Editing a minibinder against the Cas10/Csm1 GGDEF domain

A phenylalanine stands at the end of a target strand whose backbone is open to pairing, with helices and loops on either side. This site belongs to the GGDEF domain of Cas10/Csm1, from the subtype III-A CRISPR system of Mycobacterium tuberculosis. All structures and effects here come from a predictive model, and real binding may differ.

Target sequence: ARLGVLRLDVDNLGQAFTHGFMEQGNGKFNTISRTAAFSRMLSLFFRQHINYVLARPKLRPITGDDPARPREATIIYSGGDDVFVVGAWDDVIEFGIELRERFHEFTQGKLTVSAGIGMFPDKYPISVMAREVGDLEDAAKSLPGKNGVALFDR

Starting binder, 92 residues: DTFNVLLQLFPDEDNPDGSYAILYFFDKNGNLMIPFRIPMTRPEDLQIIIFIMRRYGLTDEQIQIVLDNPDTLYRITDDGIRVIRPRVRRIR

Predicted complex (target, then binder):
């Protein structure tokens, strides 16, 4: 069975802090406390809510029939705005699609993510997988409007 | 479910012998749901794109139609597949 590896990152996050701050300052936004609330919202999603998405999927696995089944994947790293997940290749693809949708909903349509998903043989070196999937993430960010998924099968 | 699907092929800027596809899914109202960028250089690369289309509910016959007709926007419904627009312009 092939190993799936996912990396994803929030699109235009630096601009979101700058433009959101400026837009919220259109006569009403004022403070570091608004910027801090935005950062806490992102941290809440990537530290806590993401685990719910993994354990309680809404979408069926691509190859499976049981939508209640927890995904066979492990979050290696999820912090701030960067995610690294490894697992069964089909569960990782489904997780990436659902996480993208849940993040968009969580941010009330204001933010999107771009993701790279690679499929690798067992025993492929983890550092190589991380680098190659990072390149896929960059490829997804090159799409017009970003907000997409780039895939590769090794 | 009702959605639209579009496949477009592009040369790979970083590999002059390679290409990639962008597979677009649009909701029933025509809004972009999700784009997938998938390599189309090796025969194995077809496995990824076919798998994704199956997951969205396309039959093998419909998948073949989409693969054979890049740049054609199709609508998928419970009743089948039909052409919405045959020569969709590429947006770079």
């Amino acid at each position: 069975a092939r190993l799936g590896v996912l990396r994803l990152d929030v699109d235009n996050l630096g601009q979101a802090f700058t433009h959101g701050f400026m837009e919220q300052g259109n006569g009403k936004f004022n403070t570091i406390s608004r910027t801090a609330a935005f950062s806490r919202m992102l941290s809440l999603f990537f530290r806590q809510h993401i685990n719910y998405v993994l354990a309680r999927p809404k979408l069926r696995p691509i190859t499976g029939d049981d939508p209640a089944r927890p995904r066979e994947a492990t979050i290696i790293y999820s912090g701030g705005d960067d995610v690294f997940v490894v697992g069964a290749w089909d569960d990782v693809i489904e997780f990436g699609i659902e996480l993208r949708e849940r993040f968009h909903e969580f941010t009330q349509g204001k933010l999107t993510v771009s993701a790279g998903i690679g499929m690798f043989p067992d025993k492929y070196p983890i550092s190589v997988m991380a680098r190659e999937v990072g390149d896929l993430e960059d490829a997804a960010k090159s799409l017009p409007g970003k907000n997409g998924v780039a895939l590769f099968d090794r | 479910d009702t959605f639209n699907v579009l496949l477009q092929l592009f040369p790979d800027e970083d590999n002059p012998d390679g290409s990639y596809a962008i597979l677009y899914f649009f909701d029933k109202n025509g809004n972009l749901m999700i784009p997938f960028r998938i390599p189309m250089t090796r025969p194995e690369d077809l496995q990824i794109i076919i798998f994704i289309m199956r997951r969205y509910g396309l039959t093998d016959e419909q998948i073949q139609i989409v693969l054979d007709n890049p740049d054609t926007l199709y609508r998928i419904t419970d009743d089948g597949i039909r052409v919405i627009r045959p020569r969709v312009r590429r947006i770079r």

The binder's third strand lies along that target strand, with backbone hydrogen bonds from binder P35 and R37 to target V149, and from R37 to target L151. The binder's first helix sets I48, F51, I52 and R55 against the neighbouring surface. Each step edits the parent sequence, meaning the best binder so far.

Step 1. R37→L is predicted to strengthen binding greatly, and it enters the parent sequence. Leucine keeps arginine's backbone hydrogen bonds and lies against the same target residues, A139, L143 and A150, while binder P39 gains contact with target L136. These partners are all nonpolar, so a compact hydrocarbon side chain probably suits them better than a long, charged one.

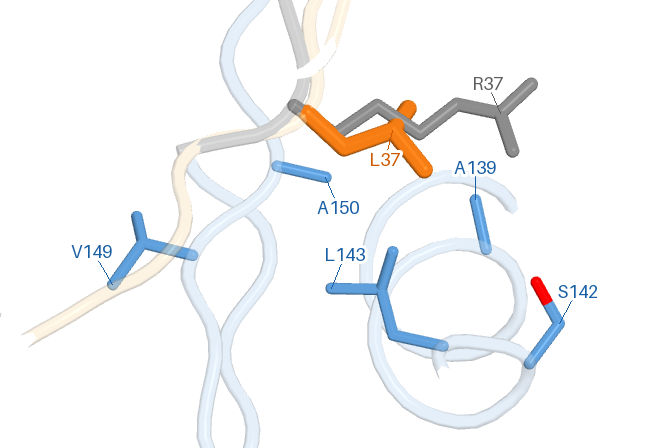
R37→L beside target A139, S142, L143, V149 and A150, with the old side chain gray, the new one orange and target residues blue. Only one of the repeated predictions is pictured each time, with dashes for its possible hydrogen bonds; the text goes by what most predictions agree on, which may be fewer bonds.

Step 2. D45→M leaves predicted binding about unchanged, so the parent sequence stays. Aspartate at this helix position only grazes target F152 and D153, whereas methionine rests against both. Binder R55 meanwhile loses target I97, and the closer local packing brings no net benefit.

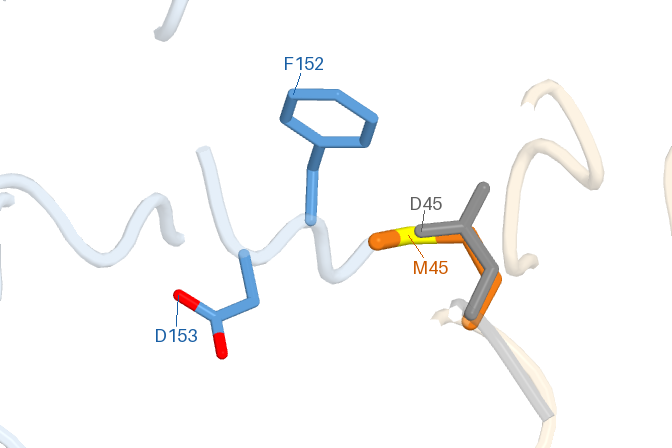
D45→M next to target F152 and D153.

Step 3. With L37→F, predicted affinity decreases sharply, and leucine is retained. The ring preserves the strand pairing and touches target A139 and A150, but target L143 loses contact with both this position and binder I22. Binder P39 and I48 also part from target L136 and L151, respectively. Nonpolar character alone seems insufficient, with the rigid ring probably too bulky for this spot.

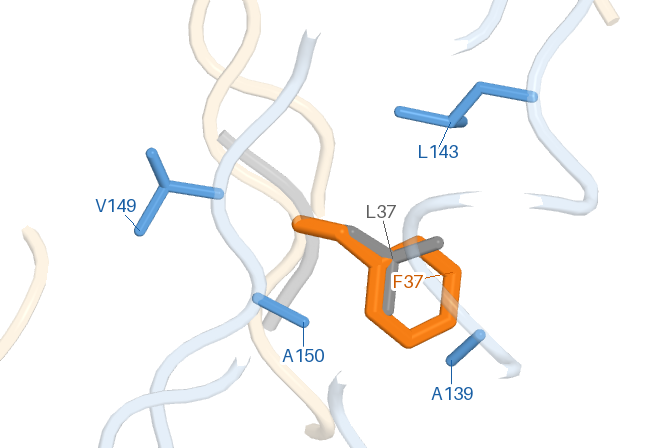
L37→F among target A139, L143, V149 and A150.

Step 4. I34→F is expected to hurt binding badly and is dropped. Isoleucine in the third strand leans on target R100, and phenylalanine adds target N147, G148 and V149. Other contacts appear too, but binder P39 loses target L136, and binder I48 loses target F152 and D153. The larger side chain may shift the binder at the expense of the far end of the interface.

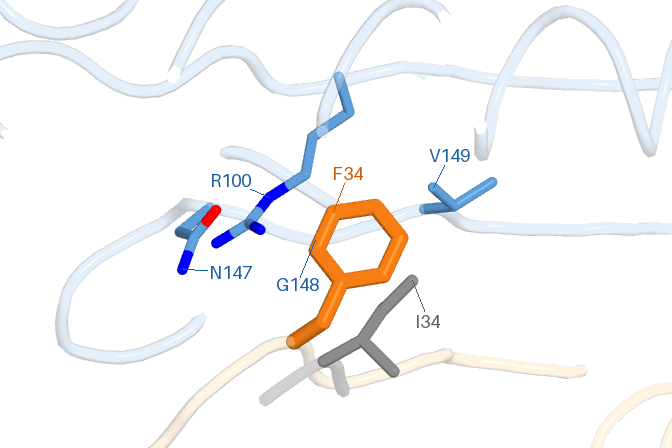
I34→F with target R100, N147, G148 and V149.

Step 5. Predicted binding is slightly improved by L9→R, which is carried forward. Neither side chain at this first-strand position makes lasting contact with the target, so the contacts do not explain the small gain.

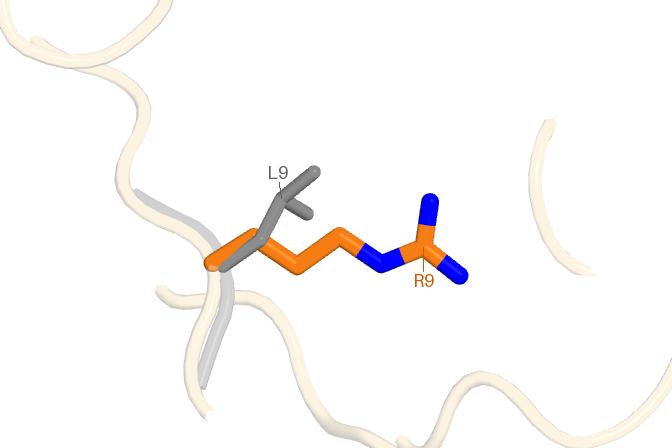
L9→R, with no target residue near enough to draw.

Step 6. K28→E + F51→L is predicted to strengthen binding, and both edits join the parent sequence. Loop position 28 has no stable target contact before or after. In the helix, leucine keeps phenylalanine's contacts with target I62 and W89 but gives up target I93. Either the changed surface charge or the smaller hydrophobic side chain could contribute, and neither is tested alone.

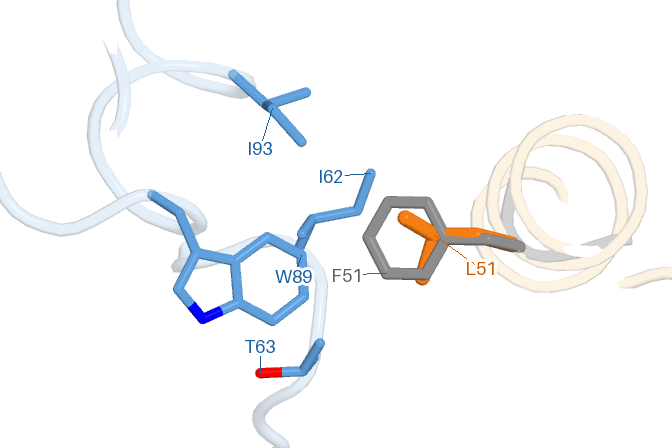
F51→L near target I62, T63, W89 and I93.

Step 7. After Y56→F, predicted binding is essentially unchanged, and tyrosine stays. Neither ring engages the target from this helix position. Binder R55 loses its packing against target E94, without an evident cost.

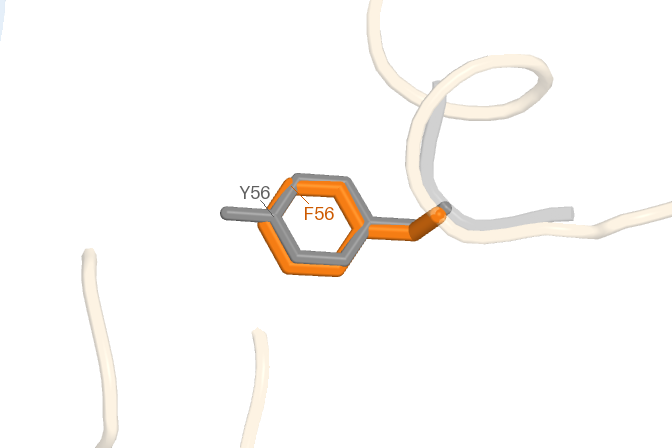
Y56→F, with no target residue within drawing range.

Step 8. R42→W makes little difference to predicted affinity and is not kept. The loop arginine touches target F152 and hydrogen-bonds to the backbone of target D153. Tryptophan does neither, and the binder's helix also sheds contacts with target L151 and W89. The arginine's interactions therefore appear dispensable.

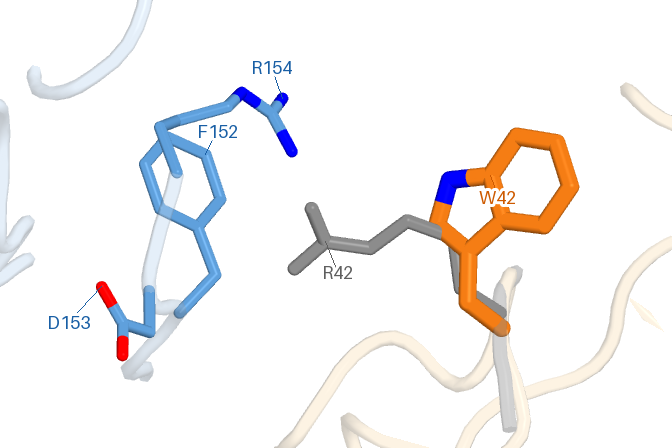
R42→W alongside target F152, D153 and R154.

Step 9. Q47→E + M53→L is expected neither to help nor to hurt, leaving the parent sequence as it is. Both helix positions lack persistent target contacts before and after, which is consistent with a neutral result.

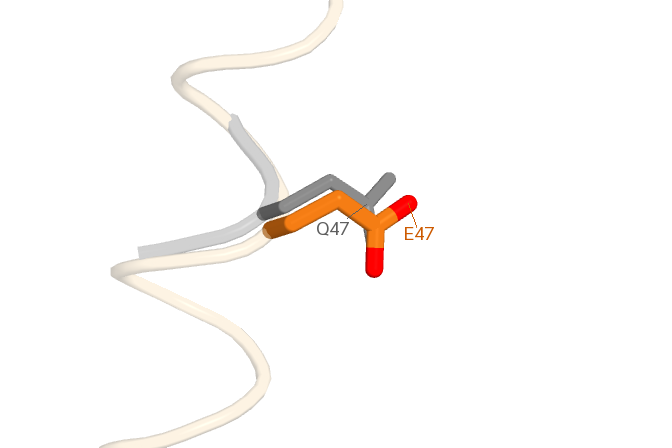
Q47→E, with no target residue close enough to show.

Step 10. P35→I is predicted to weaken binding greatly, so proline remains. Proline nestles against target L143, N147 and G148, while isoleucine keeps only L143 and the backbone hydrogen bond to target V149. Binder I22 and L37 also lose target L143 and A139, respectively. Proline's compact ring probably fits the target's loop in a way that a branched side chain cannot.

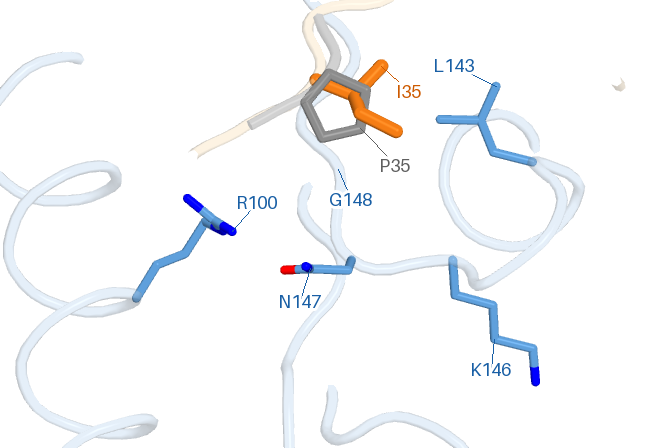
P35→I with target R100, L143, K146, N147 and G148.

Step 11. Predicted binding is much reduced by I48→H, which is discarded. Isoleucine reaches from the helix to target L151 and D153, whereas histidine meets target F152 instead. Binder P39 loses that phenylalanine, and binder R42 loses its hydrogen bond to target D153. A flat, polar ring seems a poor substitute for aliphatic packing here.

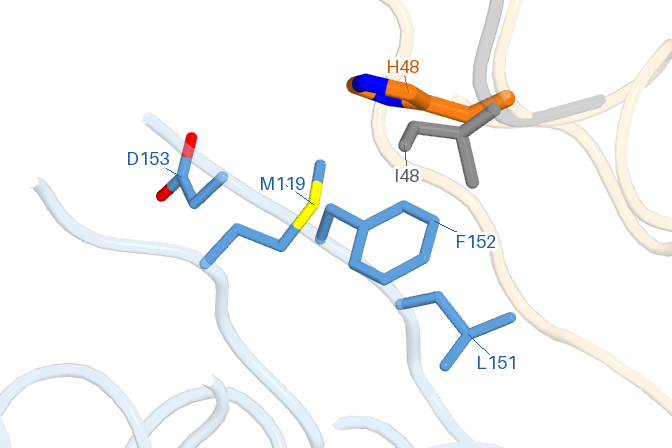
I48→H beside target M119, L151, F152 and D153.

Step 12. With Q47→L, predicted affinity decreases, and glutamine is kept. Neither residue holds a contact with the target. Binder I34 gains target I97 and binder R92 gains a hydrogen bond to target S142, so the contacts offer no clear reason for the decline.

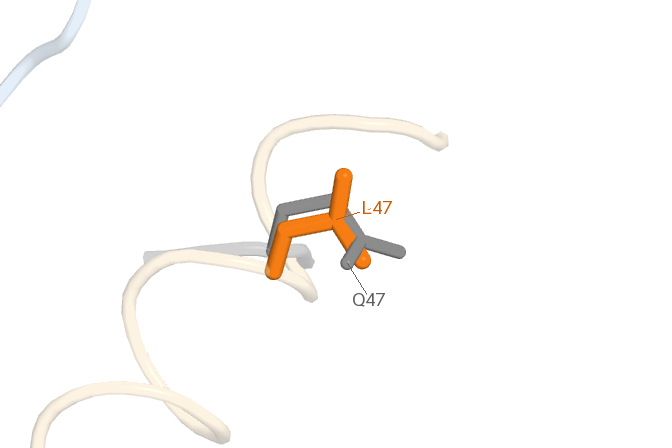
Q47→L, with the target too distant to draw.

Step 13. R55→Y leaves predicted binding roughly unchanged and is not adopted. The helix arginine lies against target I62, E94 and I97, forming a salt bridge with E94. Tyrosine instead rests on target R60, P61 and I62 and hydrogen-bonds with R60. These new loop contacts may make up for the lost ones.

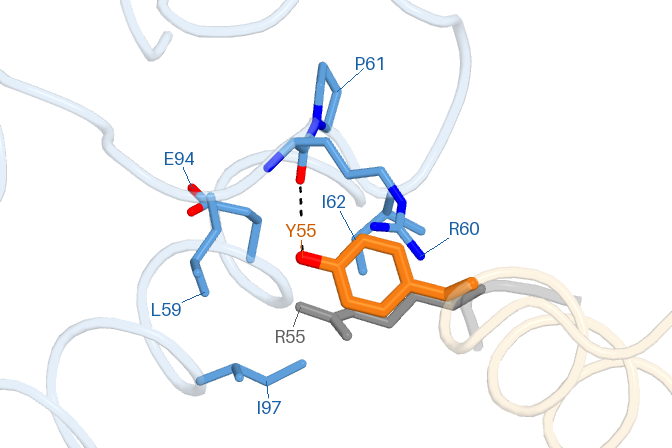
R55→Y among target L59, R60, P61, I62, E94 and I97.

Step 14. D45→H is expected to hurt binding severely, and aspartate stays. Histidine presses on target D153, which aspartate only brushes. Although some contacts form elsewhere, binder F36, L37 and P39 lose target L151, A139 and L136, respectively. Methionine is tolerated here in step 2, so disturbed packing along the strand is a likelier cause than the loss of negative charge.

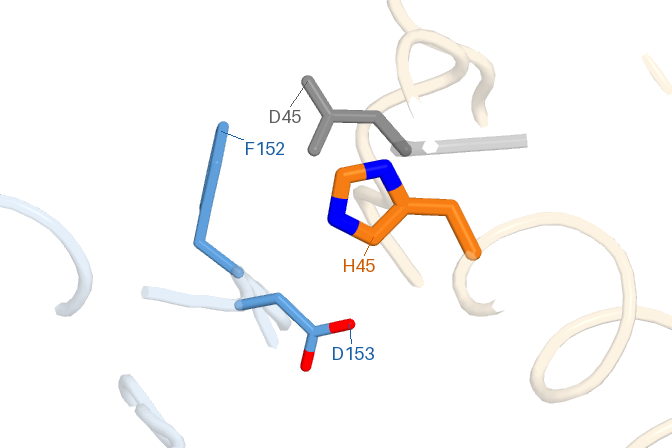
D45→H next to target F152 and D153.

Step 15. R55→G is predicted to weaken binding and is set aside. Glycine forfeits the salt bridge and side-chain packing, barely reaching target P61 and I62, although binder Y56 picks up packing and a backbone hydrogen bond with target P61. Together with step 13, this suggests that the position needs a substantial side chain more than a positive charge.

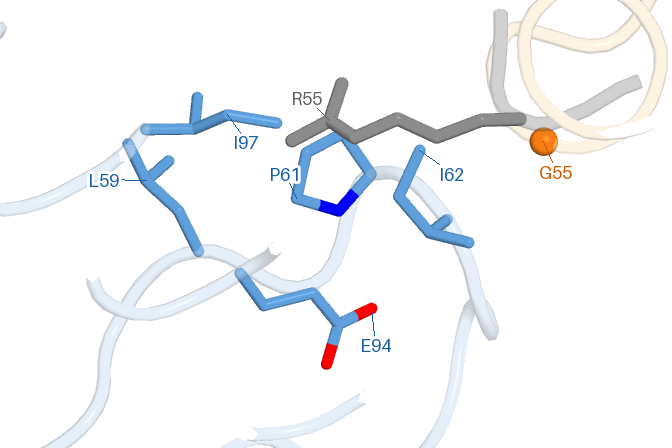
R55→G near target L59, P61, I62, E94 and I97.

The best design overall is the parent sequence from step 6, carrying L9→R + K28→E + R37→L + F51→L. Its predicted binding is greatly improved over the start, and its interface is modelled with confidence.

Final binder: DTFNVLLQRFPDEDNPDGSYAILYFFDENGNLMIPFLIPMTRPEDLQIIILIMRRYGLTDEQIQIVLDNPDTLYRITDDGIRVIRPRVRRIR

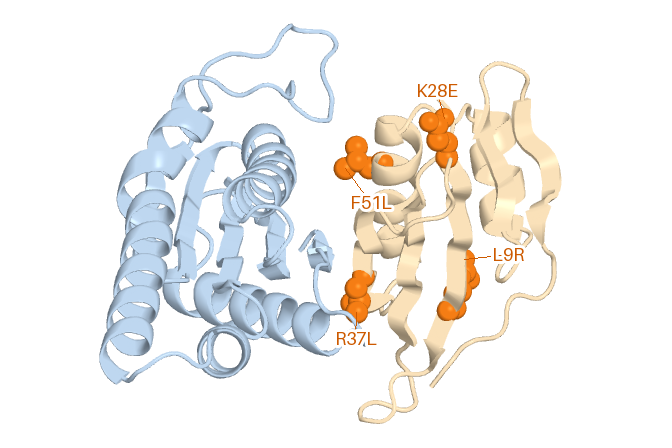
The final complex, with the target pale blue, the binder pale orange and the side chains that differ from the start as orange spheres.

The predictions favor a binder strand that pairs with the backbone of target V149 and L151 and carries closely fitting nonpolar side chains. Binder position 37 does best with leucine against target A139, L143 and A150, and position 35 with proline against target N147 and G148. Binder I34 rests on target R100. Binder F36 and P39, never edited, extend the packing to target I97, L136 and F152.

On the binder's helix, the predictions favor an aliphatic residue at 48 against target L151, and they accommodate leucine at 51 against target I62 and W89. Position 55 appears to need a large side chain, with arginine or tyrosine serving about equally. The choices to avoid, for predicted binding, are phenylalanine at 34 or 37, arginine at 37, isoleucine at 35, histidine at 45 or 48, leucine at 47 and glycine at 55.